# Antibody mutations at the interface with a DUF1697 protein

The target was a bacterial DUF1697 domain-containing protein.

Target sequence: MVTFLSATPSADNISGLQQYVAKPDKLVVHNKEVYLYIPNGYGKSKLSNTFIESKLGVEATTRNWKTVVKLYELSR

Starting antibody Fv, numbered sequentially along each chain: VH: EVQLQQSGPGLVKPSQTLSLTCAISGDSVSSSGVSWNWIRQSPSRGLEWLGRTLYMDEWRNDYAVSVKSRITINPDTSKNQFSLQLNSVTPEDTAVYYCARRRSIEIGGRYALIIAVWGQGTMVTVSS VL: QAVVTQPASVSGSPGQSITISCTGTSSDDLDLYPVSWYQQHPGKAPKLIIYEDSYRASGISYRFSGSKSGNTASLTISGLQAEDEANYYCSSDADGISFGGGTKVTVL

Modelled complex:
Amino acid sequence: MVTFLSATPSADNISGLQQYVAKPDKLVVHNKEVYLYIPNGYGKSKLSNTFIESKLGVEATTRNWKTVVKLYELSR
Amino acid sequence: EVQLQQSGPGLVKPSQTLSLTCAISGDSVSSSGVSWNWIRQSPSRGLEWLGRTLYMDEWRNDYAVSVKSRITINPDTSKNQFSLQLNSVTPEDTAVYYCARRRSIEIGGRYALIIAVWGQGTMVTVSS
Amino acid sequence: QAVVTQPASVSGSPGQSITISCTGTSSDDLDLYPVSWYQQHPGKAPKLIIYEDSYRASGISYRFSGSKSGNTASLTISGLQAEDEANYYCSSDADGISFGGGTKVTVL
């Protein structure tokens, strides 16, 4: 999953959001994009579009995307 | 200063389509970092968020589950407006309809989303 | 109905303090999402008073204060005045924007 943001969020907001990411989930914020890997199912996670908007303080829209490849590249 | 001016008919017959328009001054409907929302208010259900439109590389819409089968929100960049269409109305759709601007503000090194700008409201009665 | 609940009415005498509560229907809603408060006088659009649980909107009197503990948010109006007589709504960002049912404040 990729969540697109209306603006680059602050470092403080990013740090706050990361506190809600527990294994096996992964979340990477890069510029105006949030890359999500939620292997146990997106619908059962608290990392919803609305939650991300509230924690980052910016408008957000989530699309299905090739997140695994991007997270692998950014985690290296 | 951003202002929102609503227009549209106040009386709609059951089964017809409710149509409202919100004209924007002091901002653009395609501005980044903002969304354009419709919210309605009735005595029985109080304030109810209906949906939004926003521009992020392309136009995107989000609708409340309760109305998403009947609602359309459209931006109009040439007139700097956005509209609400609600199909197949019943008397339960009788309400005051508001348009509202939601945007990000900075507080203490972080951002928050607020709705501080509202249209004047349009009373819509659904009756035969 | 509403994701969050509010008392239907609260009253107080001029100069007193009153508190309006806003409680989520699930412990996750208000604990996890920022809460806003709106004032609405008859025939007018809602006016933002408090956002992010406790920040006053621009131009709002210091008599208005907001707080949140767990799944309950509170709006306190100190030094109650006649013009404070209005409806007050809380909201949270859960499944869009979820509003409380509203509280009518009466100044005696």

All structures and binding changes described here were predicted by computation, and none was checked by experiment.

## Around target E59 and S10

The first variant carried heavy-chain L113F and light-chain L32I, and its predicted binding was diminished. Heavy-chain L113 had rested against target E53, G57, V58 and E59, while light-chain L32 met target F51 and made a backbone hydrogen bond to K55. The variant could not be placed reliably, so its contacts offered no explanation. The starting design remained the incumbent.

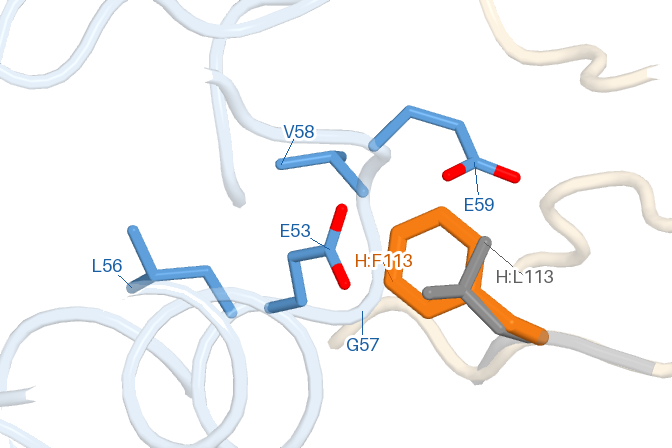
Heavy-chain L113F near target E53 and G57 to E59, overlaid on the earlier pose, with the old side chain gray, the new one orange and target residues blue. Each close-up shows one of several predicted models, with close polar atoms joined by dashes; the text counts only contacts that most of the models share.

When it came to heavy-chain S35Y with light-chain A94G, predicted binding got far worse. Heavy-chain S35 had hydrogen-bonded to target E59, whereas light-chain A94 had no stable contact. Tyrosine may have been too bulky for the serine's place, but without a dependable pose this was only an inference.

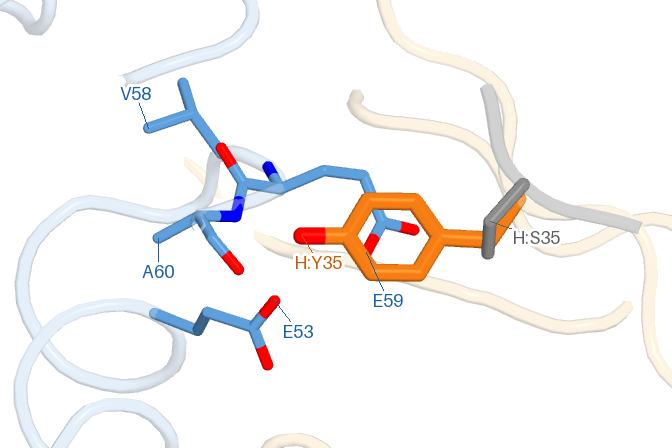
Heavy-chain S35Y near target E53 and E59, overlaid on the earlier pose.

With heavy-chain R60K and Y111W, predicted binding held steady, and the incumbent stayed. Tryptophan reproduced the tyrosine's packing against target P9, S10 and G57 and its backbone hydrogen bond to N13, suggesting that either aromatic ring could serve. Lysine gave up the arginine's contact with target T61 and sat near the like-charged R63.

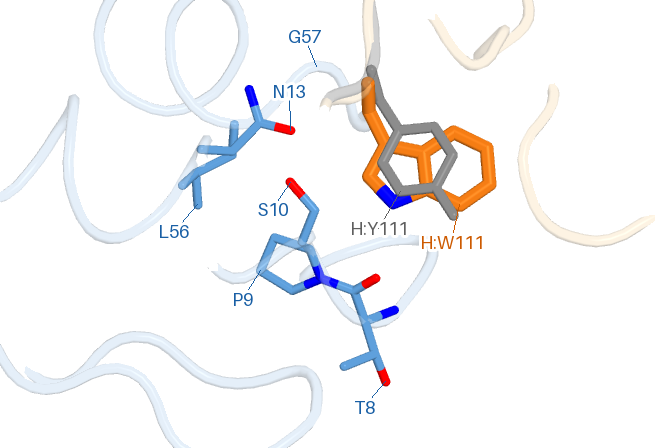
Heavy-chain Y111W beside target P9, S10, N13 and G57.

## The target's strands and neighboring loops

By the model's reckoning, the heavy-chain M56I variant was a stronger binder than the incumbent, and it took over. Methionine had lain against target F4, L5 and S6. Isoleucine kept those contacts and also reached E59 and A60, while heavy-chain S35 gained a backbone hydrogen bond to target E59. The branched, less flexible side chain probably fitted this surface more snugly.

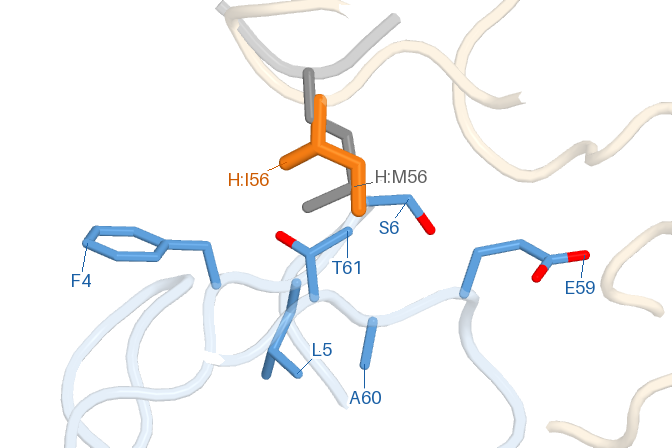
Heavy-chain M56I among target F4, L5, S6, E59 and A60.

It seemed from the prediction that the variant combining heavy-chain I56V and R60H with light-chain A94T bound far less strongly than the incumbent. Heavy-chain I56 had covered the patch around target F4, and R60 had engaged target T61 and the T62 backbone. Light-chain A94 had only grazed target T50. Valine's shorter reach may have mattered, but no reliable pose emerged and the mutations could not be separated.

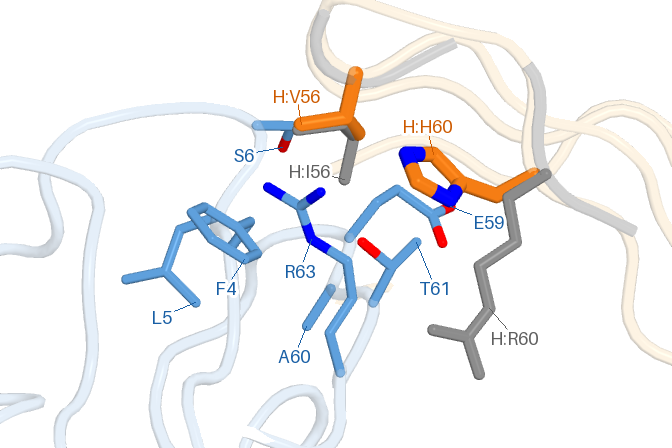
Heavy-chain I56V and R60H near target F4, A60, T61 and R63, overlaid on the earlier pose.

The next variant carried heavy-chain G33A and G109S with light-chain D93F; predicted binding was enhanced, and all three were carried forward. Serine kept the glycine's backbone hydrogen bond to target S10 and added a hydrogen bond to D12. Heavy-chain A33 stayed at the fringe of target S6 and E59, as did light-chain F93 at target T50 and S54. The new bond was a plausible contributor, though no variant isolated it.

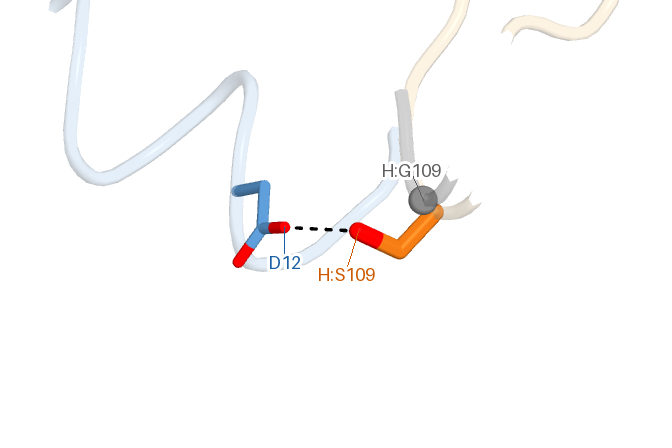
Heavy-chain G109S beside target D12.

For heavy-chain R52H with I56S, predicted binding got far worse. R52 had formed salt bridges with target E53 and E59 and a hydrogen bond to the A60 backbone. Histidine, shorter and usually neutral, only brushed E59. Serine traded the isoleucine's broad packing for a hydrogen bond to the target's L5 backbone. Either loss could have been costly.

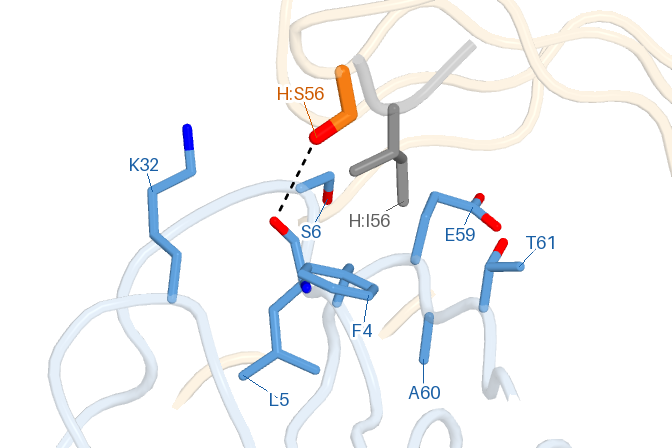
Heavy-chain I56S near target F4, L5, S6 and A60.

## The light-chain edge and the salt bridges

With light-chain L32I and F93L, predicted binding weakened. Isoleucine kept the backbone hydrogen bond to target K55 but leaned on F51 instead of Y20, and the new leucine settled against target S54. Farther away, heavy-chain R60 lost its hydrogen bonds to target T61 and T62. The local contacts did not clearly explain the decline, although L32I had now appeared in two variants predicted to be weaker.

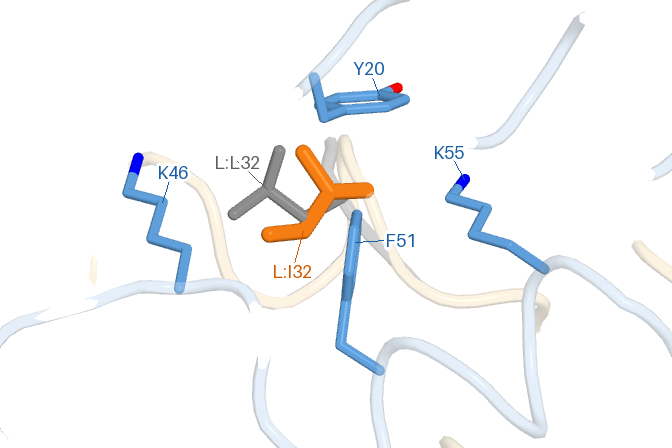
Light-chain L32I near target Y20, F51 and K55.

The heavy-chain R52K and L113G variant was, by the model's reckoning, a far weaker binder than the incumbent. Both original residues had engaged target E53 and E59. Lysine retained the charge but lacked arginine's broad hydrogen-bonding group, and glycine removed the leucine side chain entirely. These were possible causes only, since the pose was uncertain.

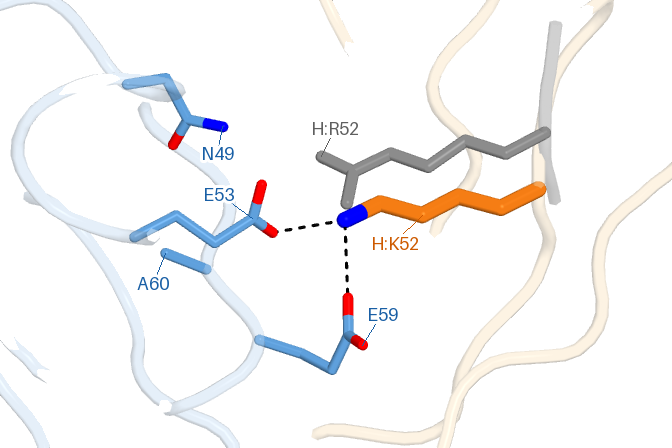
Heavy-chain R52K near target E53, E59 and A60.

The heavy-chain E58L variant appeared in the model to bind less strongly than the incumbent. Glutamate had lain against target R63 and formed a salt bridge with it, whereas leucine found no lasting contact. Because this mutation came alone, it gave good grounds to infer that an acidic partner suited R63.

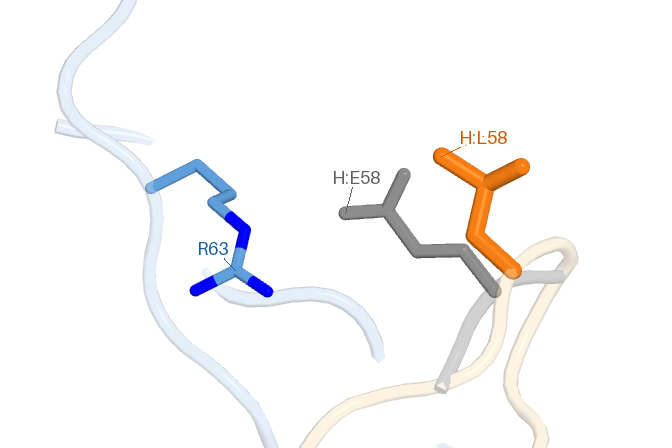
Heavy-chain E58L beside target R63.

## Along target E53 to R63

In the heavy-chain L54W variant, predicted binding was preserved, and the incumbent was retained. Leucine had only skimmed target E59 and A60, while tryptophan pressed against A60 and T61. However, heavy-chain S35 lost its backbone hydrogen bond to target E59, I56 lost contact with that same residue, and R52 lost its bond to target A60. The added packing may have been offset by these neighboring losses.

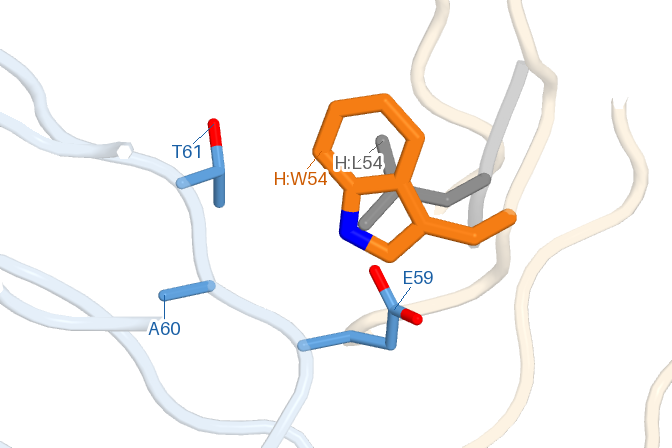
Heavy-chain L54W near target E59, A60 and T61.

When heavy-chain S32Q was paired with L113F, predicted binding got far worse. Glutamine, like serine, made only glancing contact with target S6. Phenylalanine kept the leucine's contacts and added target S54, but heavy-chain R60 lost its hydrogen bonds to target T61 and T62. Both variants containing L113F had fared poorly, hinting that the ring shifted the fit, though it was never tested alone.

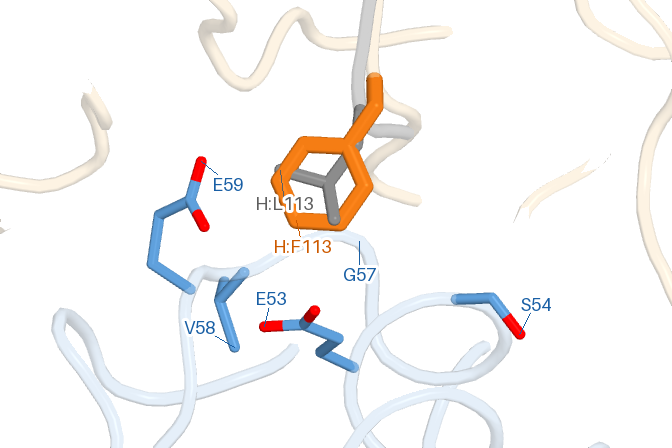
Heavy-chain L113F against target E53, S54 and G57 to E59.

With heavy-chain L54R and R110E, predicted binding weakened sharply. L54 had sat at the margin of target E59 and A60, and R110 at the margin of target S10, D12 and N13. A glutamate near D12 might have been repelled, and the new arginine might have crowded heavy-chain R52. No trustworthy pose was available to support either idea.

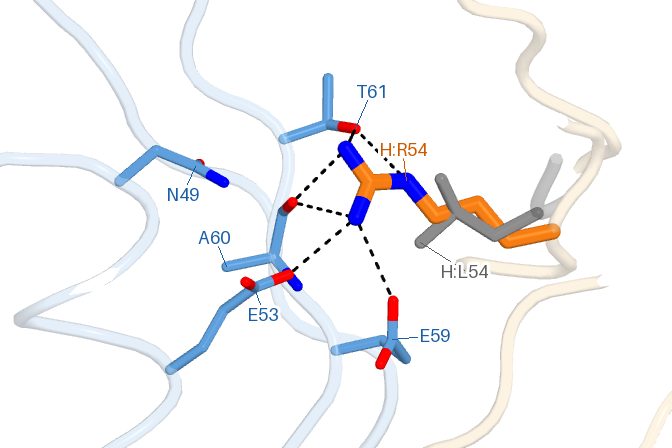
Heavy-chain L54R near target E53, E59, A60 and T61.

By the model's reckoning, the heavy-chain R60Y variant was about as good a binder as the incumbent, which stayed in place. Tyrosine exchanged the arginine's hydrogen bonds to target T61 and T62 for packing against T61 and R63, while heavy-chain I56 and E58 lost some packing. Arginine was evidently not essential here, perhaps because its bonds came with a positive charge near target R63.

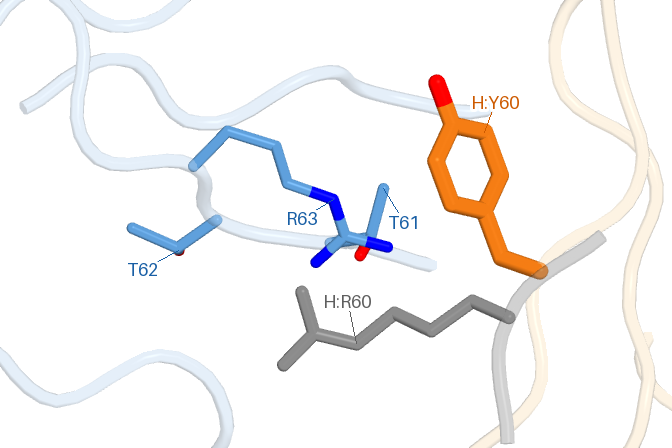
Heavy-chain R60Y beside target T61, T62 and R63.

## CDR-H3 and the edges of the site

The prediction suggested that the heavy-chain Y111E variant bound less strongly than the incumbent. Glutamate added hydrogen bonds to target S10 and N13 and still met G57, but lost the ring's packing against P9 and S10. Given the earlier tolerance of tryptophan, aromatic surface probably mattered more than extra polar bonds, which must compete with water.

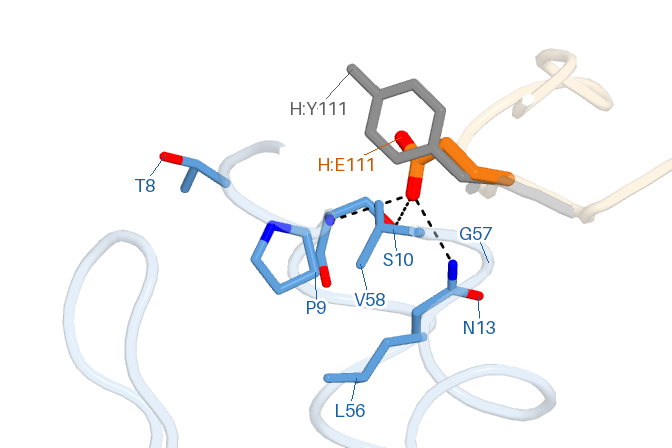
Heavy-chain Y111E near target P9, S10, N13 and G57.

In the variant with heavy-chain S104G and R110G, predicted binding was diminished. Serine had hydrogen-bonded to the backbone of target G57, a bond that glycine lost. Position 110 went from slight contact with target S10, D12 and N13 to slight contact with S10 and N13 only. The missing bond and a more flexible loop could both have contributed.

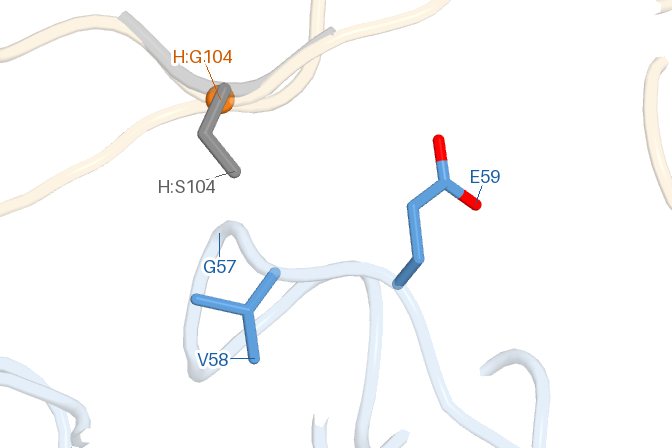
Heavy-chain S104G beside target G57, V58 and E59.

When it came to heavy-chain R60S with S109R, predicted binding got better, and this variant became the incumbent. R109 kept the backbone hydrogen bond to target S10 and replaced the hydrogen bond to D12 with a salt bridge. S60 still hydrogen-bonded to target T61 and, although it lost the T62 bond, brought no positive charge near R63. Both mutations plausibly improved the charge match, but their shares were unresolved.

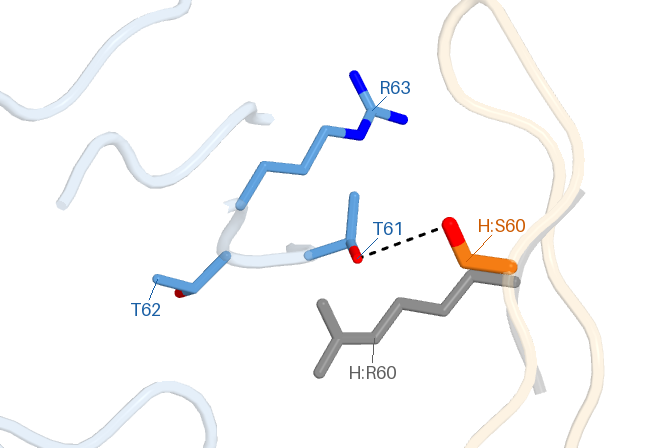
Heavy-chain R60S beside target T61, T62 and R63.

## The whole interface

The best design overall carried heavy-chain G33A, M56I, R60S and G109R (by way of serine), plus light-chain D93F. It was predicted to bind far better than the starting antibody, with moderate confidence in the modelled interface.

Final sequence: VH: EVQLQQSGPGLVKPSQTLSLTCAISGDSVSSSAVSWNWIRQSPSRGLEWLGRTLYIDEWSNDYAVSVKSRITINPDTSKNQFSLQLNSVTPEDTAVYYCARRRSIEIGRRYALIIAVWGQGTMVTVSS VL: QAVVTQPASVSGSPGQSITISCTGTSSDDLDLYPVSWYQQHPGKAPKLIIYEDSYRASGISYRFSGSKSGNTASLTISGLQAEDEANYYCSSFADGISFGGGTKVTVL

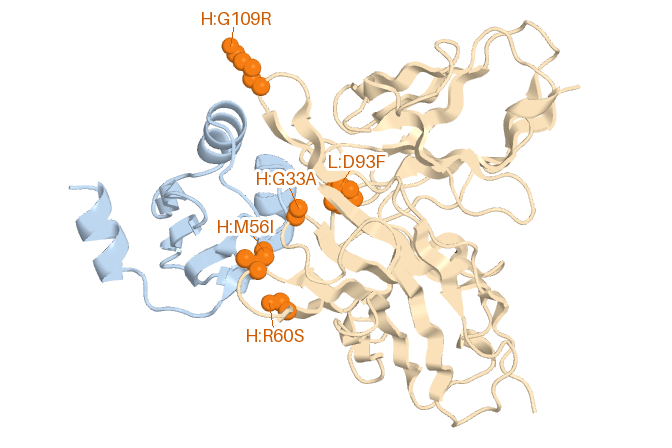
The final complex, with the target pale blue, the binder pale orange and side chains that differ from the start as orange spheres.

## What this target wants from a binder

The predictions favored pairing the target's charges. Heavy-chain R52 and the unmutated R102 formed salt bridges with target E53 and E59, heavy-chain R109 met target D12, and heavy-chain E58 met target R63. Small hydroxyl side chains at heavy-chain 35, 60 and 104 supplied hydrogen bonds to target E59, T61 and G57, respectively, although position 60 also accepted other residues.

For packing, the predictions favored isoleucine at heavy-chain 56 against target F4 to S6, A60 and T61, an aromatic ring at heavy-chain 111 by target S10 and G57, and leucine at heavy-chain 113 over target E53 and G57 to E59. Light-chain L32 and Y33 covered the target surface around F51.

The clearest things to avoid, each predicted from a single mutation, were replacing the acid at heavy-chain 58 with leucine and replacing the ring at heavy-chain 111 with an acid. Combined mutations argued more tentatively against substituting heavy-chain R52, shrinking I56, enlarging S35, resizing L113, removing the S104 hydroxyl or the R110 charge, or placing isoleucine at light-chain 32.